Editing a nanobody against an Enterobacterales fimbrial protein

Target, a fimbrial protein from Enterobacterales: ALPSAGSTAAATKFTIKLINCPTTVTAASVKFDAESYLGDDSVIKLKQETGVATGVGIQITDDVNTIIPLFTASKTYPLKNGVENSLDFRARYIAKSDTVTTGPANGTAKFTINYN

Starting nanobody, numbered sequentially along the chain: QVQLVESGGGVVQPGRSLRLSCAASGSISNIIIMGWYRQAPGKQRELVASILVADGTTNYADSVKGRFTISRDNSKNTMYLQMNSLKPEDTAVYYCYADVIDVTGDGYLDFYFYWGQGTQVTVSS

All structures and binding outcomes here are computed predictions, not measurements.

1. Problem: In the binder's CDR3, Y108 lies against target K110. Binder L109 touches target F14 and F32, and its backbone hydrogen-bonds to target T108 and A109. Would Y108F with L109T be a predicted step backward? Solution: Yes, predicted binding worsens greatly, and the variant cannot be placed reliably on the target. A small, polar threonine probably suits the two phenylalanines poorly, though the lost tyrosine hydroxyl could also matter.

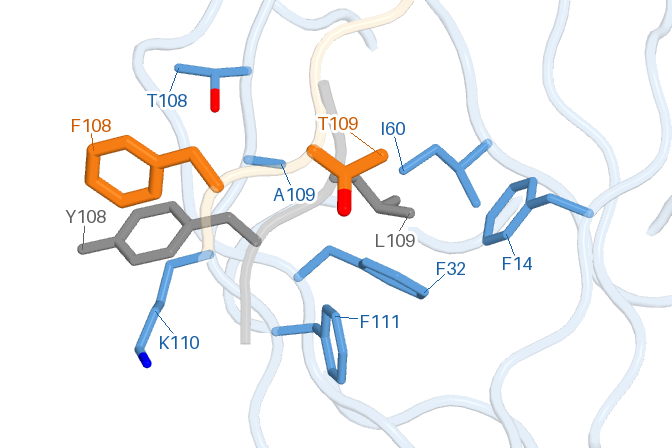
Y108F and L109T near target F14, F32 and K110, with the variant laid onto the earlier pose (old side chains gray, new ones orange, target residues blue). The close-ups each come from a single predicted structure, whose polar contacts are dashed; the text counts only contacts that most of the models share.

2. Problem: Binder F111, in CDR3, nestles among target I44, I58, I60, A91 and G107, sharing a backbone hydrogen bond with that glycine. State how F111L alters the modelled interaction. Solution: The modelled interaction is diminished, and the binding arrangement becomes uncertain. Leucine is still hydrophobic but probably cannot fill this nonpolar site as a broad, flat ring does.

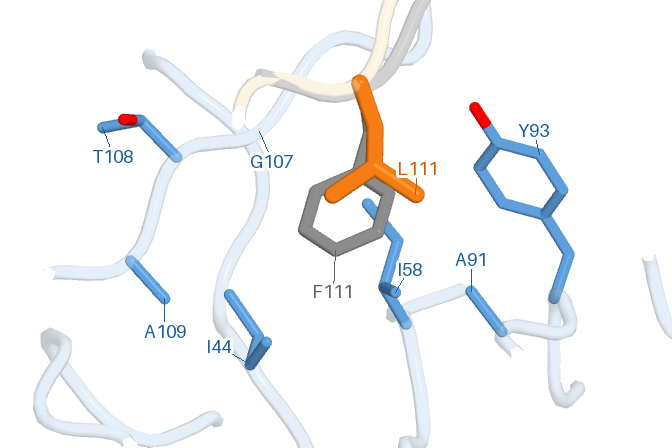
F111L with target I44, I58, A91 and G107.

3. Problem: In CDR3, binder V103 touches target F14 and F111, while binder Y112 only grazes target Y93 and N106. How is predicted binding affected by V103F with Y112F? Solution: Negatively, and no dependable complex emerges. A ring at 103 may crowd the target's phenylalanines, but its effect cannot be separated from that of removing the hydroxyl at 112.

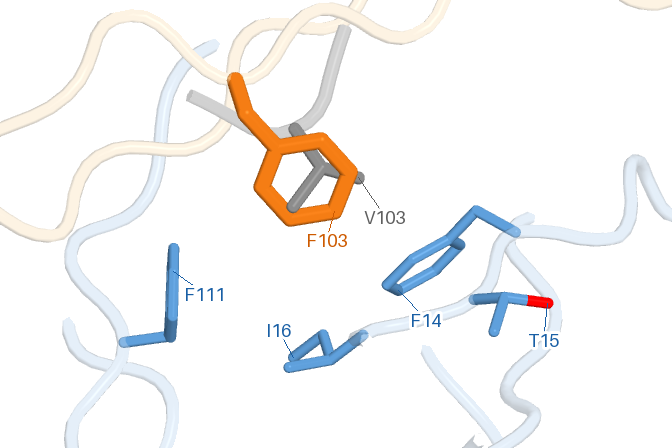
V103F with target F14, T15, I16 and F111.

4. Problem: Binder G107, in CDR3, forms a backbone-to-backbone hydrogen bond with target F111. Is the binder predicted to be worse after G107F than the parent sequence is? Solution: Yes, it is expected to bind worse, and its position is unresolved. Glycine allows close approach and unusual backbone angles, either of which may be needed to make that bond.

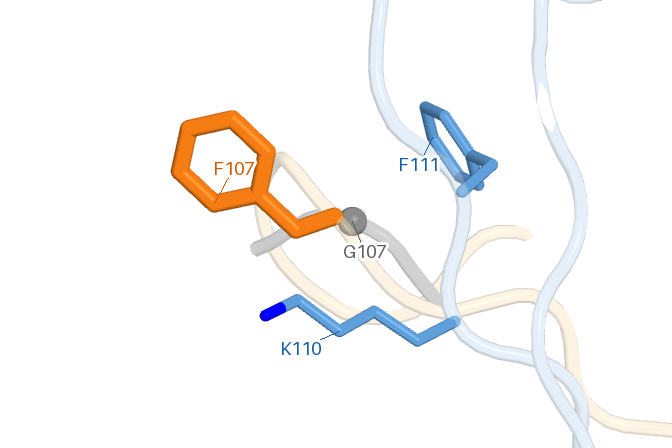
G107F beside target K110 and F111.

5. Problem: F111V replaces the binder ring that sits among target I44, I58, I60, A91 and G107. Does this variant retain less predicted affinity than the parent sequence? Solution: Yes, it retains less, with no trustworthy placement. Valine is smaller even than leucine, which supports the inference that hydrophobicity is not enough without the right size and shape.

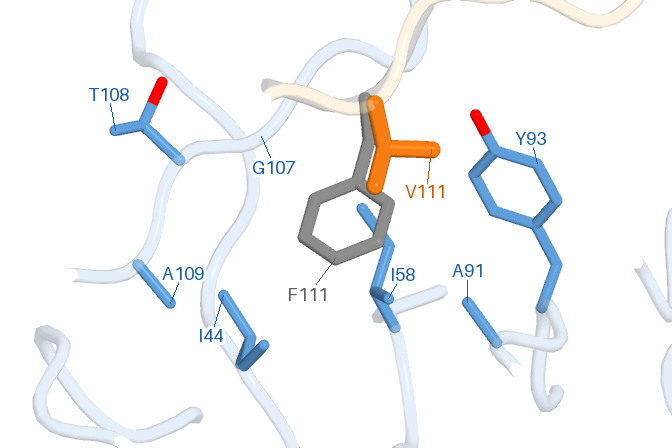
F111V with target I44, I58, A91 and G107.

6. Problem: Binder L109 rests on target F14 and F32, and binder F111 occupies the site around target I58 and A91. Would L109Y with F111H set predicted binding back? Solution: Yes, a long way, leaving the complex ill defined. Both edits bring polar groups to nonpolar surfaces, and tyrosine adds bulk. Either or both could be responsible.

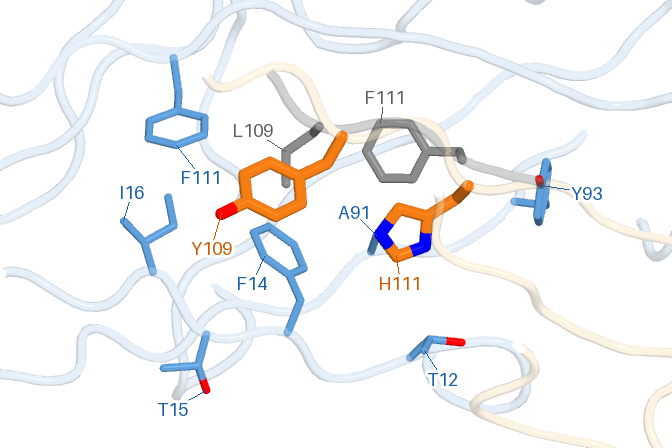
L109Y and F111H near target F14, A91, Y93 and F111, with the variant laid onto the earlier pose.

7. Problem: Binder I33, in CDR1, contacts target T12. State how I33V alters the modelled interaction. Solution: The modelled interaction is enhanced, and this variant becomes the parent sequence. Valine still reaches target T12, while binder V103 loses touch with target F14. The branched side chain may fit more comfortably with one carbon fewer, but the contacts do not explain the gain.

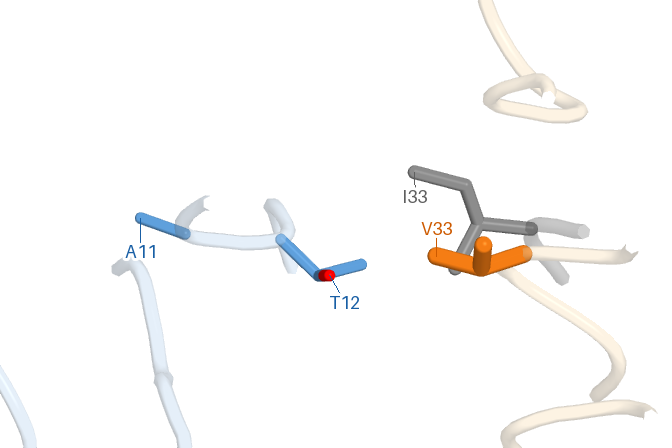
I33V beside target A11 and T12.

8. Problem: In CDR3, binder Y112 brushes target N106. Binder F113 lies against target A1, L2 and Y93, and its backbone hydrogen-bonds to target N106. How is predicted binding affected by Y112I with F113R? Solution: Very positively, and both edits enter the parent sequence. I112 remains peripheral, while R113 keeps the backbone bond and adds a hydrogen bond to the backbone of target G103. The pose shifts: binder N30, I32 and L52 gain contact with target F14, Y93 and A10, respectively, and binder L109 loses its bond to target T108. Arginine's long reach and hydrogen-bond donors plausibly suit the exposed backbone of this target loop, although neither edit is tested alone.

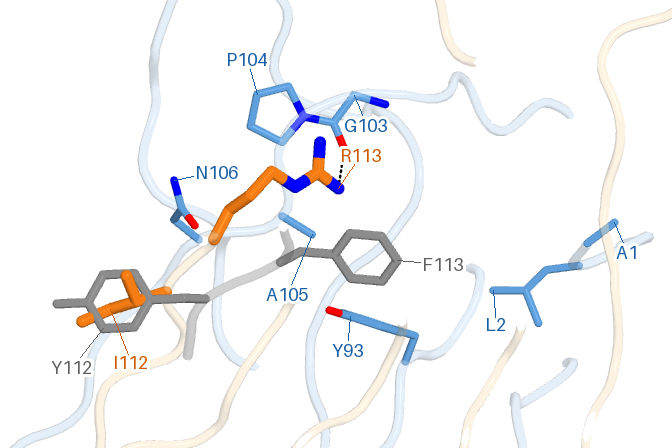
Y112I and F113R with target A1, L2, Y93 and the loop from G103 to N106.

9. Problem: Binder L52, in CDR2, touches target A10. Binder L109 now contacts target F14, F32 and I60 and pairs its backbone with target A109. Is the binder predicted to be worse after L52I with L109V than the parent sequence is? Solution: Yes, it is expected to bind far worse. I52 scarcely reaches target A10, and binder N30 leaves target F14. V109 keeps both phenylalanines and the backbone bond, and leans on target A109, but misses I60. Lost reach at either edited position could account for the drop.

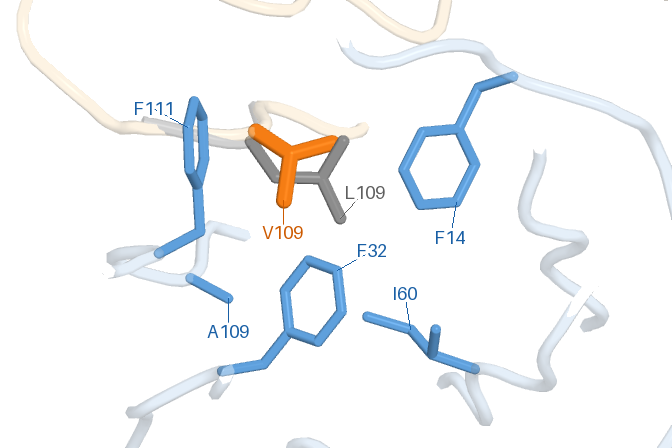
L109V with target F14, F32, I60, A109 and F111.

10. Problem: Binder F111 now touches target I58, A91, N106 and G107, with its backbone bond to G107 intact. Does the F111Q variant retain less predicted affinity than the parent sequence? Solution: Yes, much less. The binder adopts a different pose, in which Q111 meets target V100 and its backbone hydrogen-bonds to target T102. Burying a polar amide in the ring's nonpolar site is probably too costly.

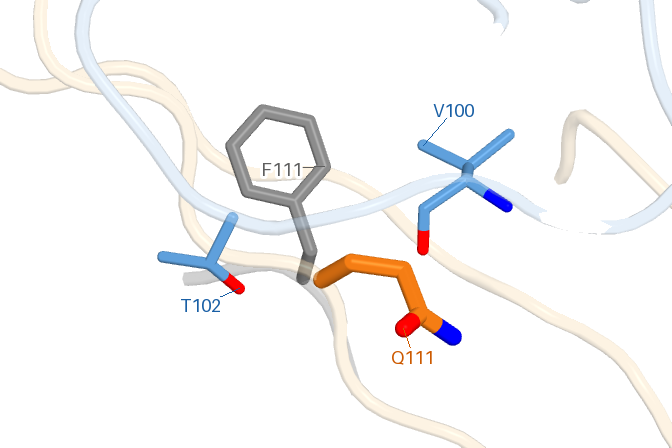
F111Q near target V100 and T102, with the old binder laid onto the new pose.

11. Problem: Binder D110, in CDR3, hydrogen-bonds to target T108. Would D110S be a predicted step backward? Solution: Yes, predicted binding worsens sharply. Serine only skims target G107 and T108. Binder D106 also loses its backbone bond to target K110, and binder N30 leaves target F14, though binder N59 picks up target A1. Serine is probably too short to replace a carboxylate whose hydrogen bond helps hold CDR3 in place.

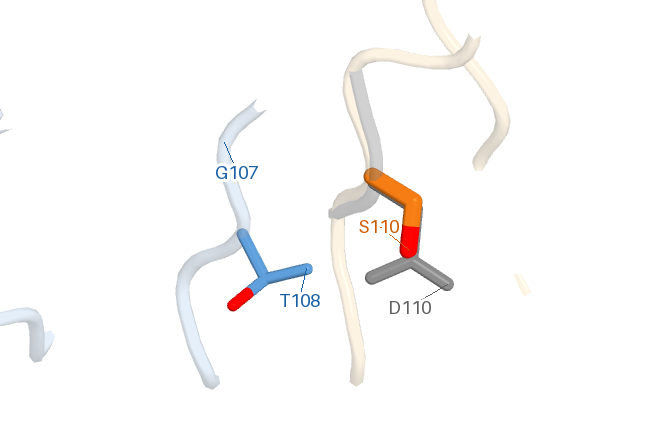
D110S beside target G107 and T108.

12. Problem: Binder A54, in CDR2, sits against target A10, in a loop. State how A54L alters the modelled interaction. Solution: The modelled interaction is diminished. Leucine touches both target A10 and A11, binder V103 regains target F14, and binder L109 recovers its bond to target T108. However, binder L52 and N30 lose target A10 and F14, respectively. The extra bulk may displace its neighbors, so added contacts need not mean a better fit.

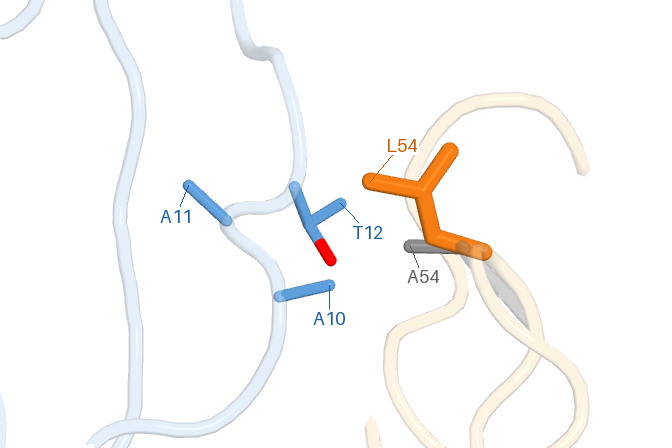
A54L with target A10, A11 and T12.

13. Problem: Binder D110 hydrogen-bonds to target T108, and binder I112 lightly touches target N106. How is predicted binding affected by D110R with I112Y? Solution: Very negatively. R110 rests on target T108 without the hydrogen bond, and Y112 stays marginal. Binder N30, I32 and A54 lose target F14, Y93 and A10, respectively. Losing aspartate's hydrogen bond is a likely cause, as with D110S, but the restored tyrosine may contribute.

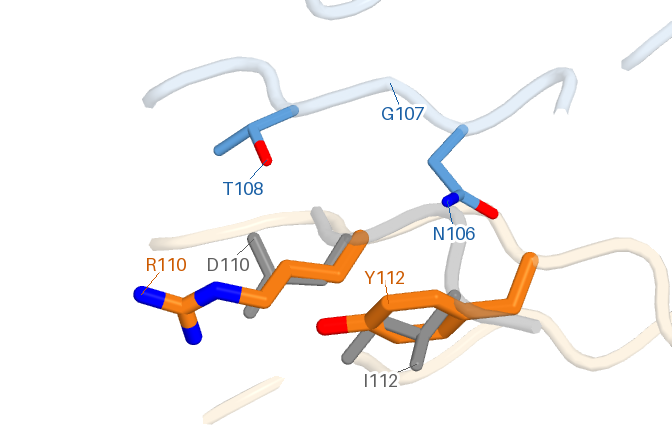
D110R and I112Y with target N106, G107 and T108.

14. Problem: Binder I32, in CDR1, contacts target T12 and Y93. Is the binder predicted to be worse after I32M than the parent sequence is? Solution: No, it is expected to bind better, and the edit joins the parent sequence. Methionine keeps both contacts and extends to target A91 and R92. Its longer, flexible, unbranched chain probably follows the surface of these strands more closely than isoleucine can.

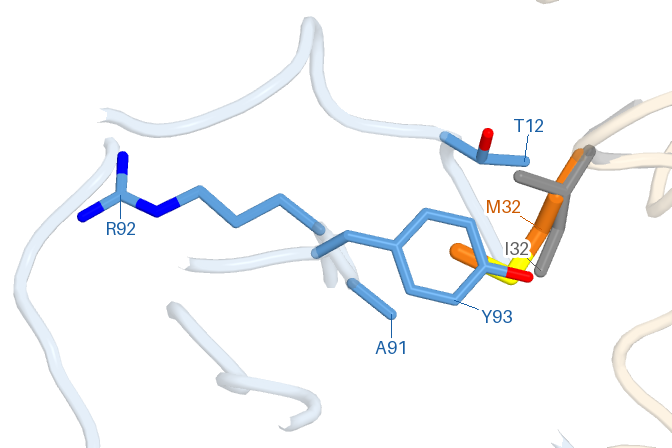
I32M with target T12, A91, R92 and Y93.

15. Problem: Binder F111 touches target I58, A91 and G107, while binder R113 hydrogen-bonds to target G103 and N106. Does the variant with F111L and R113N retain less predicted affinity than the parent sequence? Solution: Yes, far less. L111 keeps target I58 and G107 but loses A91. N113 gives up target G103, bonding instead to the A105 backbone as well as to N106. Binder D99 gains a hydrogen bond to target Y93, and binder V103 touches target F14. These additions apparently cannot offset an underfilled site at 111, a shorter reach at 113, or both. F111L alone is also unfavorable in variant 2.

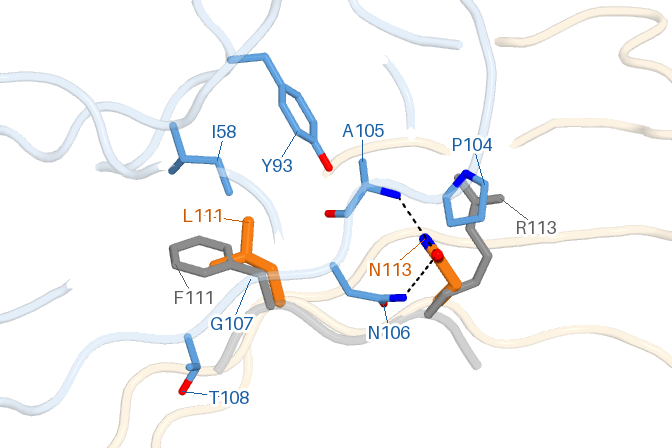
F111L and R113N with target I58, A105, N106 and G107.

16. Problem: Binder I101, in CDR3, lies against target T12 and F14. Would I101L be a predicted step backward? Solution: No, it is more like standing still, and the parent sequence keeps isoleucine. Leucine holds target F14 but loses T12, and binder M32 loses target R92. In exchange, binder V103 reaches target F14, and binder L109 touches target F111 and bonds to target T108. The gains and losses from this similarly sized side chain seem to cancel.

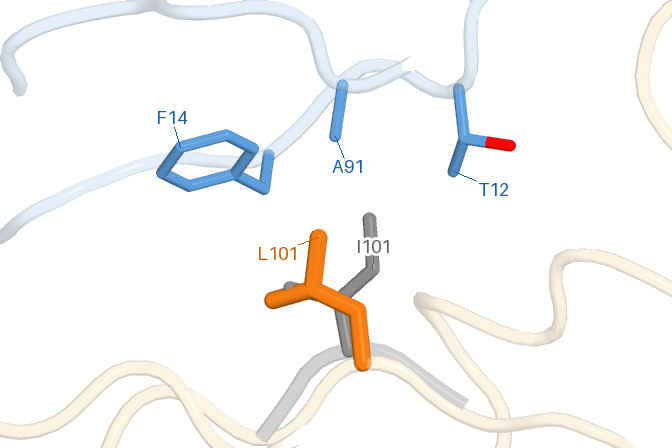
I101L with target T12, F14 and A91.

17. Problem: Binder V33 now touches target Y93, and binder L109 sits against target F14, F32 and I60, its backbone bonded to target A109. State how V33P with L109D alters the modelled interaction. Solution: The modelled interaction is greatly diminished, and no convincing complex forms. Aspartate would put a charge against hydrophobic residues, while proline removes a backbone hydrogen-bond donor and could distort CDR1. Their separate effects are unknown.

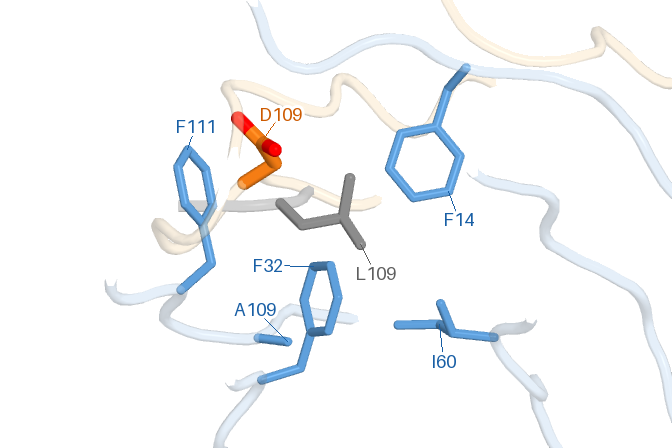
L109D near target F14, F32, I60, A109 and F111, with the variant laid onto the earlier pose.

The best design is variant 14, which carries I32M, I33V, Y112I and F113R. It has a confidently modelled interface and is predicted to bind far better than the starting nanobody.

Final sequence: QVQLVESGGGVVQPGRSLRLSCAASGSISNIMVMGWYRQAPGKQRELVASILVADGTTNYADSVKGRFTISRDNSKNTMYLQMNSLKPEDTAVYYCYADVIDVTGDGYLDFIRYWGQGTQVTVSS

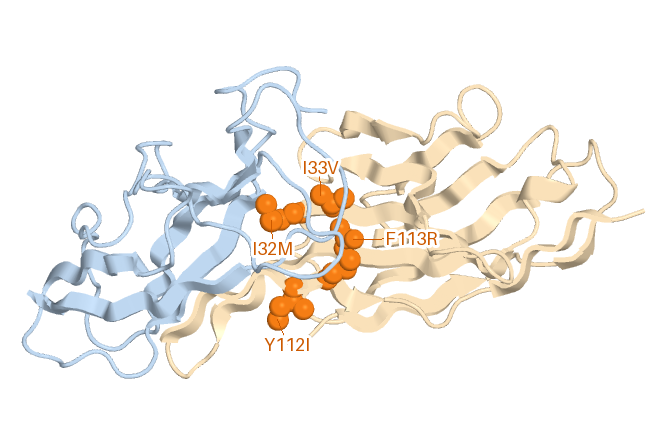
The final complex, with the target pale blue, the binder pale orange and side chains that differ from the start as orange spheres.

The predictions favor a CDR3 that runs alongside the target strand from G107 to F111, held by backbone hydrogen bonds from binder positions 106, 107, 109 and 111. Within this stretch of the binder, they favor glycine at 107, aspartate at 110 to bond with target T108, and phenylalanine at 111 to fill the nonpolar site at target I58 and A91. Leucine at binder 109 appears suited to target F14, F32 and I60, though every replacement there comes with a second edit.

Around this core, the predictions favor methionine at binder 32 to span target T12 and A91 to Y93, valine at 33, and a small residue at 54 beside target A10. Isoleucine at binder 112 and arginine at 113 are favored as a pair, with arginine reaching the backbone of target G103. Binder 101 accepts either isoleucine or leucine against target F14. The changes to avoid are smaller or polar side chains at binder 111 and probably 109, loss of the hydrogen bond at 110, and added bulk at 54, 107 and possibly 103.